A nanobody against a bacterial WbqC family protein

An aspartate stood on a helix of the target, a bacterial WbqC family protein, placing a negative charge beside a patch of leucines, valines and alanines. A nanobody was modelled on this surface and altered in successive variants. The structures and binding effects were all model predictions, and experiments might show something different.

Target sequence: MTDRTSAAVAAPAAARAHCVVVSQPMYFPWVGMLEQIRLADTFVFYDDVQFARRSFTKRVQLKTAQGVRWMSVPLRAPGFDDRIDEVEVDDSEGWREQHRAQLAQSCRGAPHLQDALALLDGVLGLPTTSLCELARASMVALADYFGLAAGTAFRDSSRLGVPGAKTVRLLDICRHVGAARYVTGHGASRYLEHARFDEAGIAVEYMDYQLRPYAQGHGAFTPYVSALDLVANCGREGARHIVSGTIGWREMLARQAAAAPAPARAEED

Starting nanobody: QLQLVESGGGLVQAGGSMRLSCAASRNVTVFYMGWHRQAPGKQRELVAKIFLRYTQYADSVKGRFTISRDNTKNTVYLQMNSLKVEDTAVYYCAASRIATLETYWGQGTQVTVSS

A model of the two together, with the target as the first chain:
């Protein structure tokens, strides 16, 4: 009798298929952005698109005894058509010291509060008034703290020389950096033209977030706060919470068609 | 473990130019990279530093020196123009993480500017 067990040859995973994320810079974002950085071979800061007044580039949530509160960077009167990379902070308000105080209060008694304060101080100590540079630095500092970025190349869309807007530009950026996979957060399901990526041979995948609780202050676990909260409460071992995978876009859309509205998130992609 | 190796130092006449290189043993994209110098009898001082797109220069070199990096070669450069005798020092490459005191230093390279 012949041995039939050789049929168990696994297809190689699309082996080291080049994964691209394209995301707006965000100010000390929630863990979901660190998940995307971990998965990316190339992470493109989408820094030359129009700044939106509700942008997570300028703000993030912290947990307090009175509930979740915004920690927002004050801005010098941004113009209607300013790009993200043109927005300046308003240092007349003393906001850097205020943010430090907010974080210290939010994470009072946390075992690694000193690490979270050091990350904040390191980023806010940069002598720049560019919101985009501060947000970029905050994301890189968080990713470095958790050891997530050793294999990630960071690029800026403003330096790629790829013109255009919307889905077509995203596709052209992916082609420019040689992507085989494009990973994104749930907000993109509302506008992305998935068939165009399929036609180009680029697999669109969505984050399948595994929001594992960790000990937080101030009562029940809240997942959509700054990753500075994870730093303060877990230290470098918090990296164990940054393990989410992805699902294909067809499965994502099927889940959305079958489900109640998705929970609120700290930022949109 | 990160190792840093400087090169490009030597003797140059005042008004001249020189380019220093710092080769890193691994990817340094997430590091704060910098050049420091120590003149005889003086304390080590920051000359220039770079993190992502942010750069900073000592006032004494601003407009004359340019820090840059080539991530494909894990290398950081210091272009020094309009050199002065006062620029004579040992130049050290440094790398540090933004949130810690952990700093890696090169062995240094001598720059001598003659009048």
């Amino acid at each position: 009798m012949t041995d039939r067990t050789s049929a168990a040859v696994a297809a190689p995973a699309a082996a080291r298929a080049h994964c691209v994320v394209v995301s707006q810079p965000m100010y000390f974002p929630w863990v979901g952005m660190l998940e995307q950085i971990r998965l990316a071979d190339t992470f493109v800061f989408y820094d030359d698109v129009q700044f939106a007044r509700r942008s997570f580039t300028k703000r993030v949530q912290l947990k307090t005894a009175q509930g979740v509160r915004w920690m927002s960077v004050p801005l010098r009167a941004p113009g209607f058509d300013d790009r993200i990379d043109e927005v300046e902070v308003d240092d007349s308000e003393g906001w850097r010291e205020q943010h430090r105080a907010q974080l210290a209060q939010s994470c009072r008694g946390a075992p690694h509060l000193q690490d979270a304060l050091a990350l904040l101080d390191g980023v806010l100590g940069l002598p720049t008034t560019s919101l985009c540079e501060l947000a970029r630095a905050s994301m890189v500092a968080l990713a470095d703290y958790f050891g997530l970025a050793a294999g990630t190349a960071f690029r800026d869309s403003s330096r790629l020389g790829v013109p255009g807007a919307k889905t077509v530009r995203l596709l052209d950026i992916c082609r420019h950096v040689g992507a085989a996979r494009y990973v994104t957060g749930h907000g993109a399901s509302r506008y992305l033209e998935h068939a165009r990526f399929d036609e180009a041979g680029i697999a669109v995948e969505y984050m399948d977030y595994q929001l594992r609780p960790y000990a937080q202050g101030h009562g029940a676990f809240t997942p959509y706060v700054s990753a500075l909260d994870l730093v303060a409460n877990c230290g470098r071992e918090g990296a164990r919470h940054i393990v989410s995978g992805t699902i294909g876009w067809r499965e994502m859309l099927a889940r959305q068609a079958a489900a109640a509205p998705a929970p609120a998130r700290a930022e949109e992609d | 473990q990160l190792q840093l190796v400087e090169s490009g130092g030597g003797l140059v006449q005042a008004g001249g130019s020189m380019r220093l290189s710092c080769a890193a043993s691994r990817n340094v994209t997430v590091f704060y990279m910098g050049w420091h110098r120590q003149a005889p009898g003086k304390q080590r001082e920051l000359v220039a530093k770079i993190f992502l797109r942010y750069t900073q220069y000592a006032d004494s070199v601003k407009g004359r020196f340019t820090i840059s990096r080539d991530n494909t070669k894990n290398t950081v450069y210091l272009q020094m123009n309009s050199l002065k005798v006062e620029d004579t020092a040992v130049y050290y490459c440094a790398a540090s993480r933004i949130a810690t005191l952990e700093t890696y230093w090169g062995q240094g390279t001598q720059v001598t500017v003659s009048s």

Numbering ran sequentially along each chain, without an antibody scheme. At the start, the binder's R97 in CDR3 formed a salt bridge with that aspartate, D144, while its I98 and A99 lay against the target helix bearing A118, L119, G122 and V123. From CDR1 and CDR2, the binder's V30, Y32, F51 and L52 together covered the target's L126, A137 and V140.

The first variant combined T29E in CDR1, L52D in CDR2 and T100F in CDR3, and the modelled interface improved. Where threonine had only grazed the target's F154, E29 rested against it and formed a salt bridge with the target's R136. D52 gave up leucine's packing against the target's R136, A137 and V140 and sat near the like charge of E133. Threonine at 100 had scarcely reached the target's R236, whereas phenylalanine spread across its D115, A118, L119 and Y145. The pose also shifted, and no single replacement could be credited. All three were carried forward.

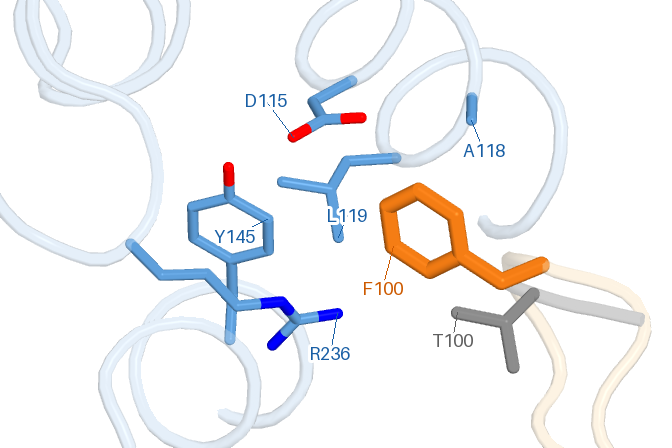
T100F among the target's D115, A118, L119, Y145 and R236, with the old side chain gray, the new one orange and target residues blue. The close-ups each come from a single predicted structure, whose polar contacts are dashed; the discussion ignores those that don't recur across predictions.

R97P in CDR3 was predicted to be very harmful. The salt bridge to the target's D144 gave way to a glancing contact. Proline carries no charge and restricts the backbone, and either property could have mattered. Arginine stayed.

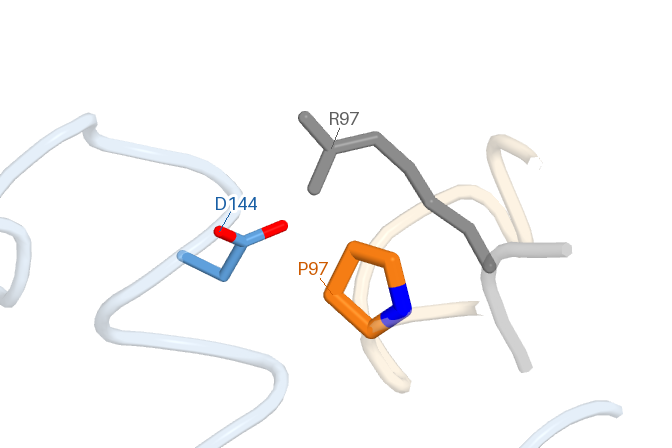
R97P beside the target's D144.

The predicted effect of I98V, one position along, was strongly negative. Isoleucine had lightly brushed the target's G122, V123, L126 and A141, while the shorter valine settled against G122 alone. Elsewhere, the binder's R26 and E29 lost salt bridges and its D52 gained one. The reach of isoleucine may have helped to seat the loop, although such light contacts hardly explained so large a loss. Valine was not kept.

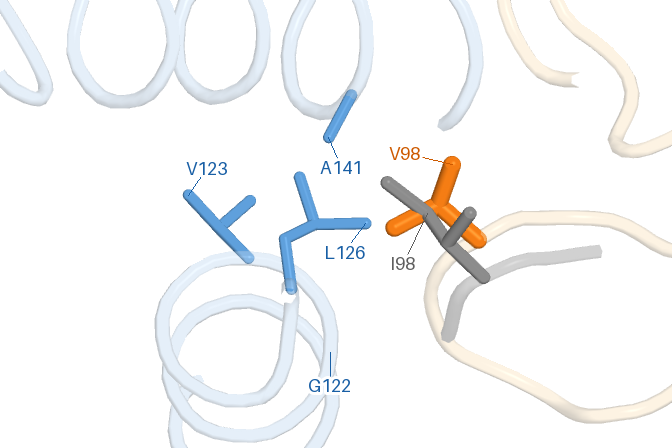
I98V with the target's G122, V123, L126 and A141.

With Y54I in CDR2, the modelled interface improved. Tyrosine had lain against the target's P127, T128 and E133, hydrogen bonding to the latter two. Isoleucine surrendered those bonds but kept the packing and extended it to the target's L126. Nearby, the binder's D52 gained a salt bridge with the target's R136. Nonpolar fit along this target loop seemed to matter more than the hydroxyl, and the variant became the best design so far.

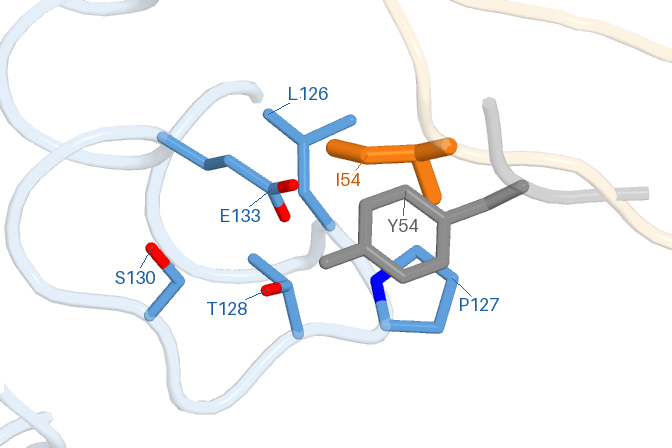
Y54I with the target's L126, P127, T128, S130 and E133.

E29V, R53W and A99L, one in each CDR, were together predicted to be very harmful. V29 still touched the target's F154 but lacked glutamate's hydrogen bond to that residue's backbone and its salt bridge, by then with R155. W53 stayed against the target's R159, exchanging a salt bridge with D47 for a hydrogen bond to D156. L99 met the target's L119 as alanine had, but the binder's neighbouring I98 and F100 lost some packing, perhaps through crowding. The blame could not be divided, and none of the replacements was retained.

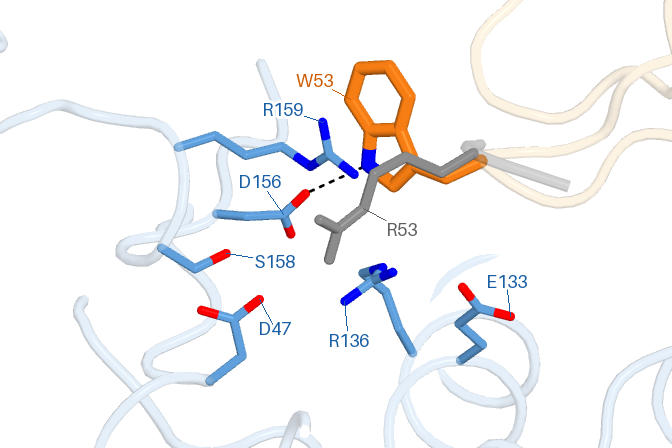
R53W with the target's D47, E133, R136, D156, S158 and R159.

Under A99K in CDR3, the modelled interface deteriorated sharply. Alanine had rested on the target's L119, whereas lysine formed a salt bridge with the target's D115, which lost its contact with the binder's F100. The new charge pair apparently could not substitute for a small side chain lying close to the helix, and alanine remained.

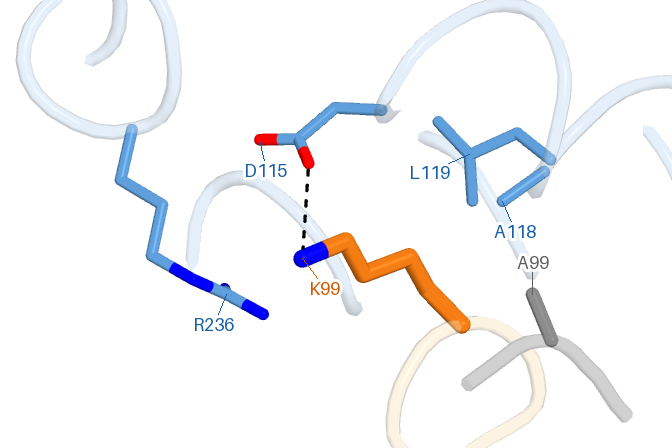
A99K with the target's D115, A118, L119 and R236.

I54M in CDR2 was predicted to be harmless, though no real gain. Methionine covered the target's L126, P127, T128 and E133 just as isoleucine had, suggesting that either a branched or an unbranched nonpolar chain could serve. The best design so far kept isoleucine.

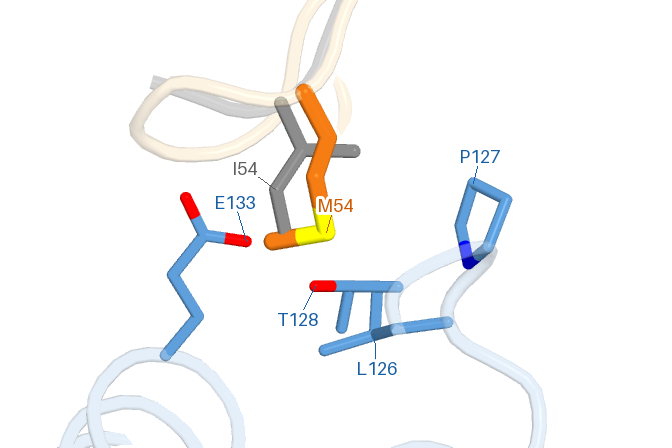
I54M with the target's L126, P127, T128 and E133.

I98T in CDR3 had a strongly negative predicted effect. In the best design so far, isoleucine leaned on the target's V123 and L126, but the threonine variant could not be placed reliably, so its contacts were unknown. A shorter, more polar side chain plausibly suited this nonpolar patch poorly, and the replacement was dropped.

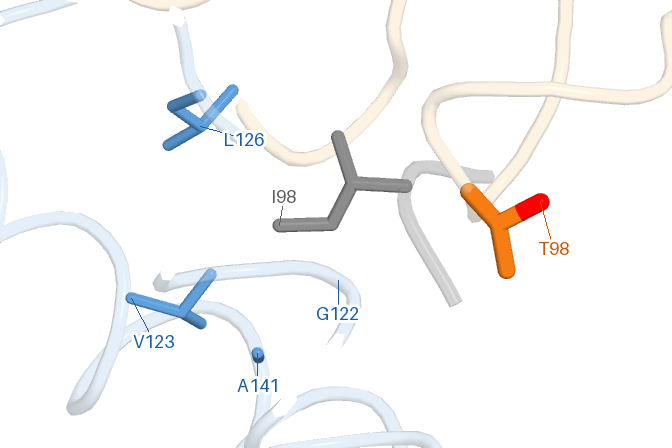
I98T laid onto the earlier design's pose, with the target's G122, V123, L126 and A141.

For Y32A in CDR1, the predicted effect was about neutral. Tyrosine had lain against the target's L126, and alanine made no lasting contact. The ring appeared dispensable, possibly because other binder residues, including I54 and I98, also covered that leucine. With nothing gained, tyrosine stayed.

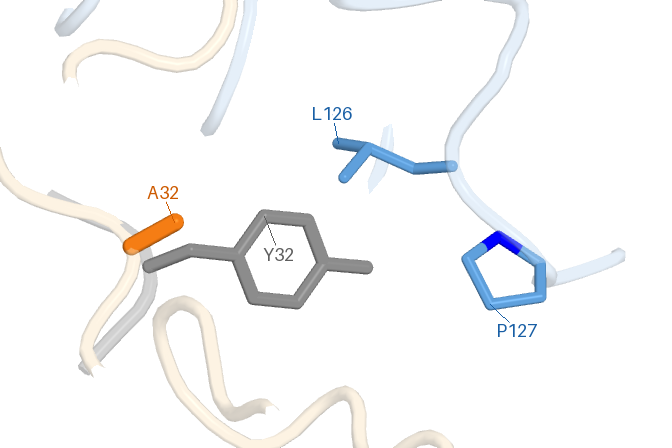
Y32A near the target's L126 and P127.

With R97I in CDR3, the modelled interface deteriorated greatly. Isoleucine had no charge with which to replace arginine's salt bridge to the target's D144, and no dependable binding arrangement emerged. The variant was set aside.

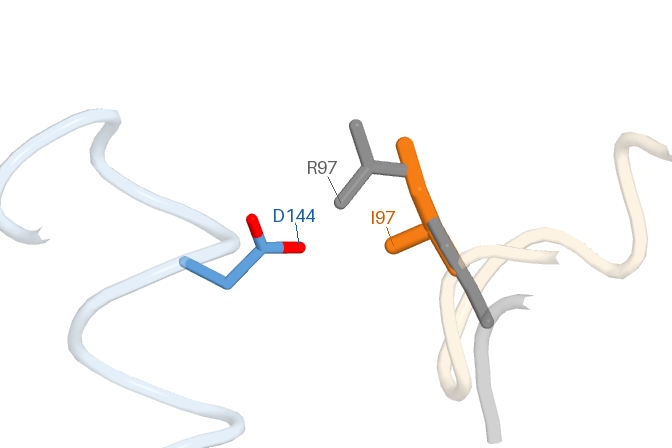
R97I and the target's D144.

R97G was predicted to be harmful too, though less severely. Glycine lost the salt bridge and held no stable contact with the target. Proline, isoleucine and glycine differ widely in shape and flexibility, so the missing charge pair with the target's D144 was the likeliest common cause. Arginine was again retained.

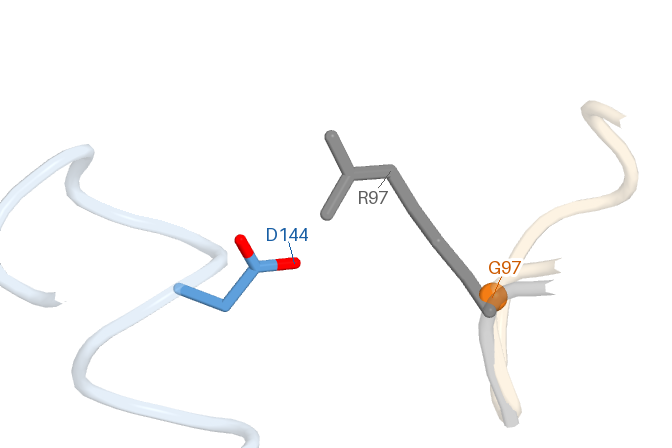
R97G near the target's D144.

D52L, which restored the starting residue in CDR2, was predicted to be very helpful. Aspartate had formed a salt bridge with the target's R136 but also lay near the like charge of its D156. Leucine rested against the target's R136 and V140, while the binder's V30 gained contact with the target's F154 and the binder's I98 shifted its packing toward the target's L119 and G122. Covering nonpolar surface and relieving repulsion probably outweighed the lost salt bridge. This suggested that the first variant had improved in spite of L52D. Leucine entered the best design so far.

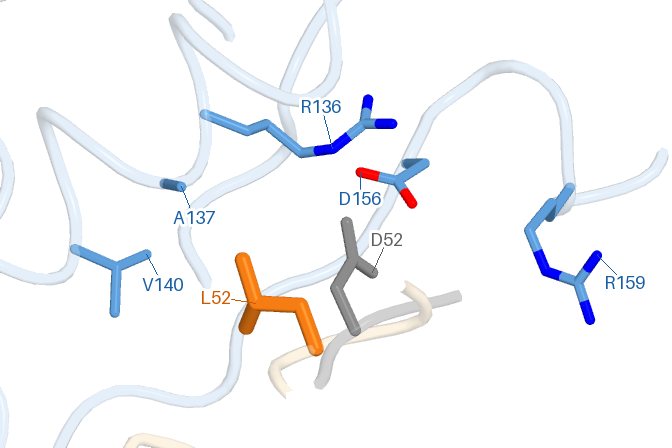
D52L with the target's R136, A137, V140, D156 and R159.

The predicted effect of Q56Y in CDR2 was strongly negative. Glutamine had sat against the target's P127, and with tyrosine the binder's placement became uncertain. The ring may have been too bulky, but there were no contacts to confirm this. Glutamine was kept.

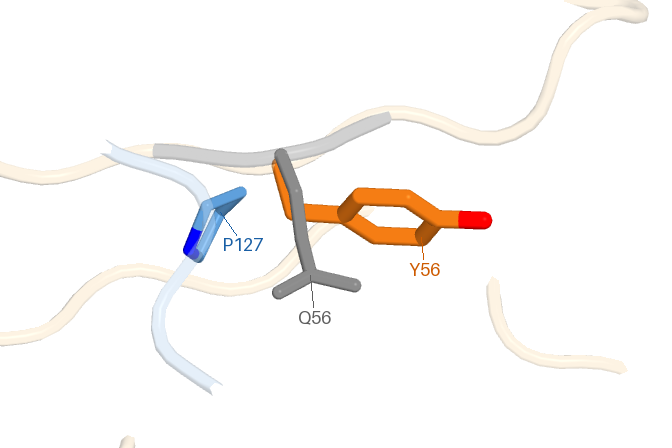
Q56Y laid onto the earlier design's pose, beside the target's P127.

When I98V, A99G and F100L were made together in CDR3, the modelled interface deteriorated severely. Isoleucine had contacted the target's L119, G122 and A141, whereas valine met its D121 in a shifted pose. Alanine had touched the target's A118 and L119 and made a backbone hydrogen bond to R236, and phenylalanine had lain against the target's D144, Y145 and R236. Neither G99 nor L100 kept a steady hold. Shrinking all three side chains seemed to unseat the loop, although their shares could not be separated, and the variant was discarded.

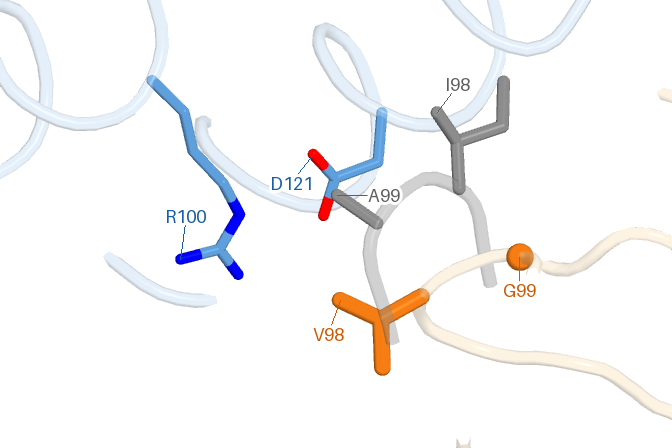
I98V and A99G, with the old binder laid onto the new pose, near the target's R100 and D121.

The best design overall was the one produced by D52L. It differed from the start by T29E, Y54I and T100F, and its confidently modelled interface was greatly improved.

Final nanobody: QLQLVESGGGLVQAGGSMRLSCAASRNVEVFYMGWHRQAPGKQRELVAKIFLRITQYADSVKGRFTISRDNTKNTVYLQMNSLKVEDTAVYYCAASRIAFLETYWGQGTQVTVSS

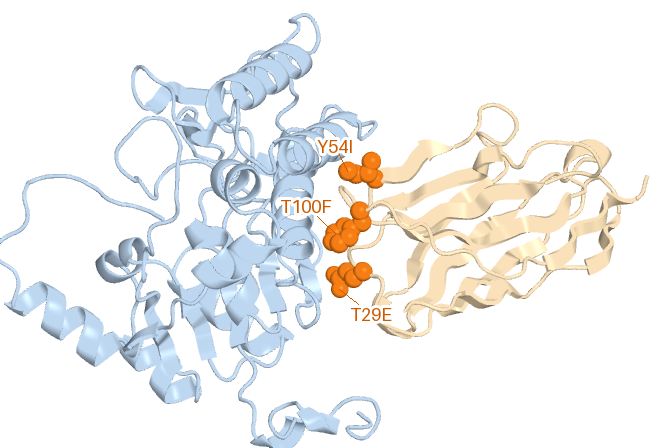
The whole final complex, with the target pale blue, the binder pale orange and side chains that differ from the start as orange spheres.

The predictions favored a largely nonpolar interface, with the binder's R97 opposite the target's D144. In the rest of CDR3, they favored isoleucine at 98 for nonpolar reach and a small alanine at 99 against the target's L119. In CDR2, they preferred leucine at 52 over the target's R136 and V140, isoleucine or methionine at 54 along its L126 loop, and glutamine over tyrosine at 56. The binder's E29 and F100 made plausible contacts but were never tested alone, while its Y32 ring could be spared. The changes to avoid were removing the charge at binder position 97, shortening 98, placing lysine at 99 or aspartate at 52, and trimming 98 to 100 together. At both 52 and 99, close nonpolar packing was predicted to serve better than an added salt bridge.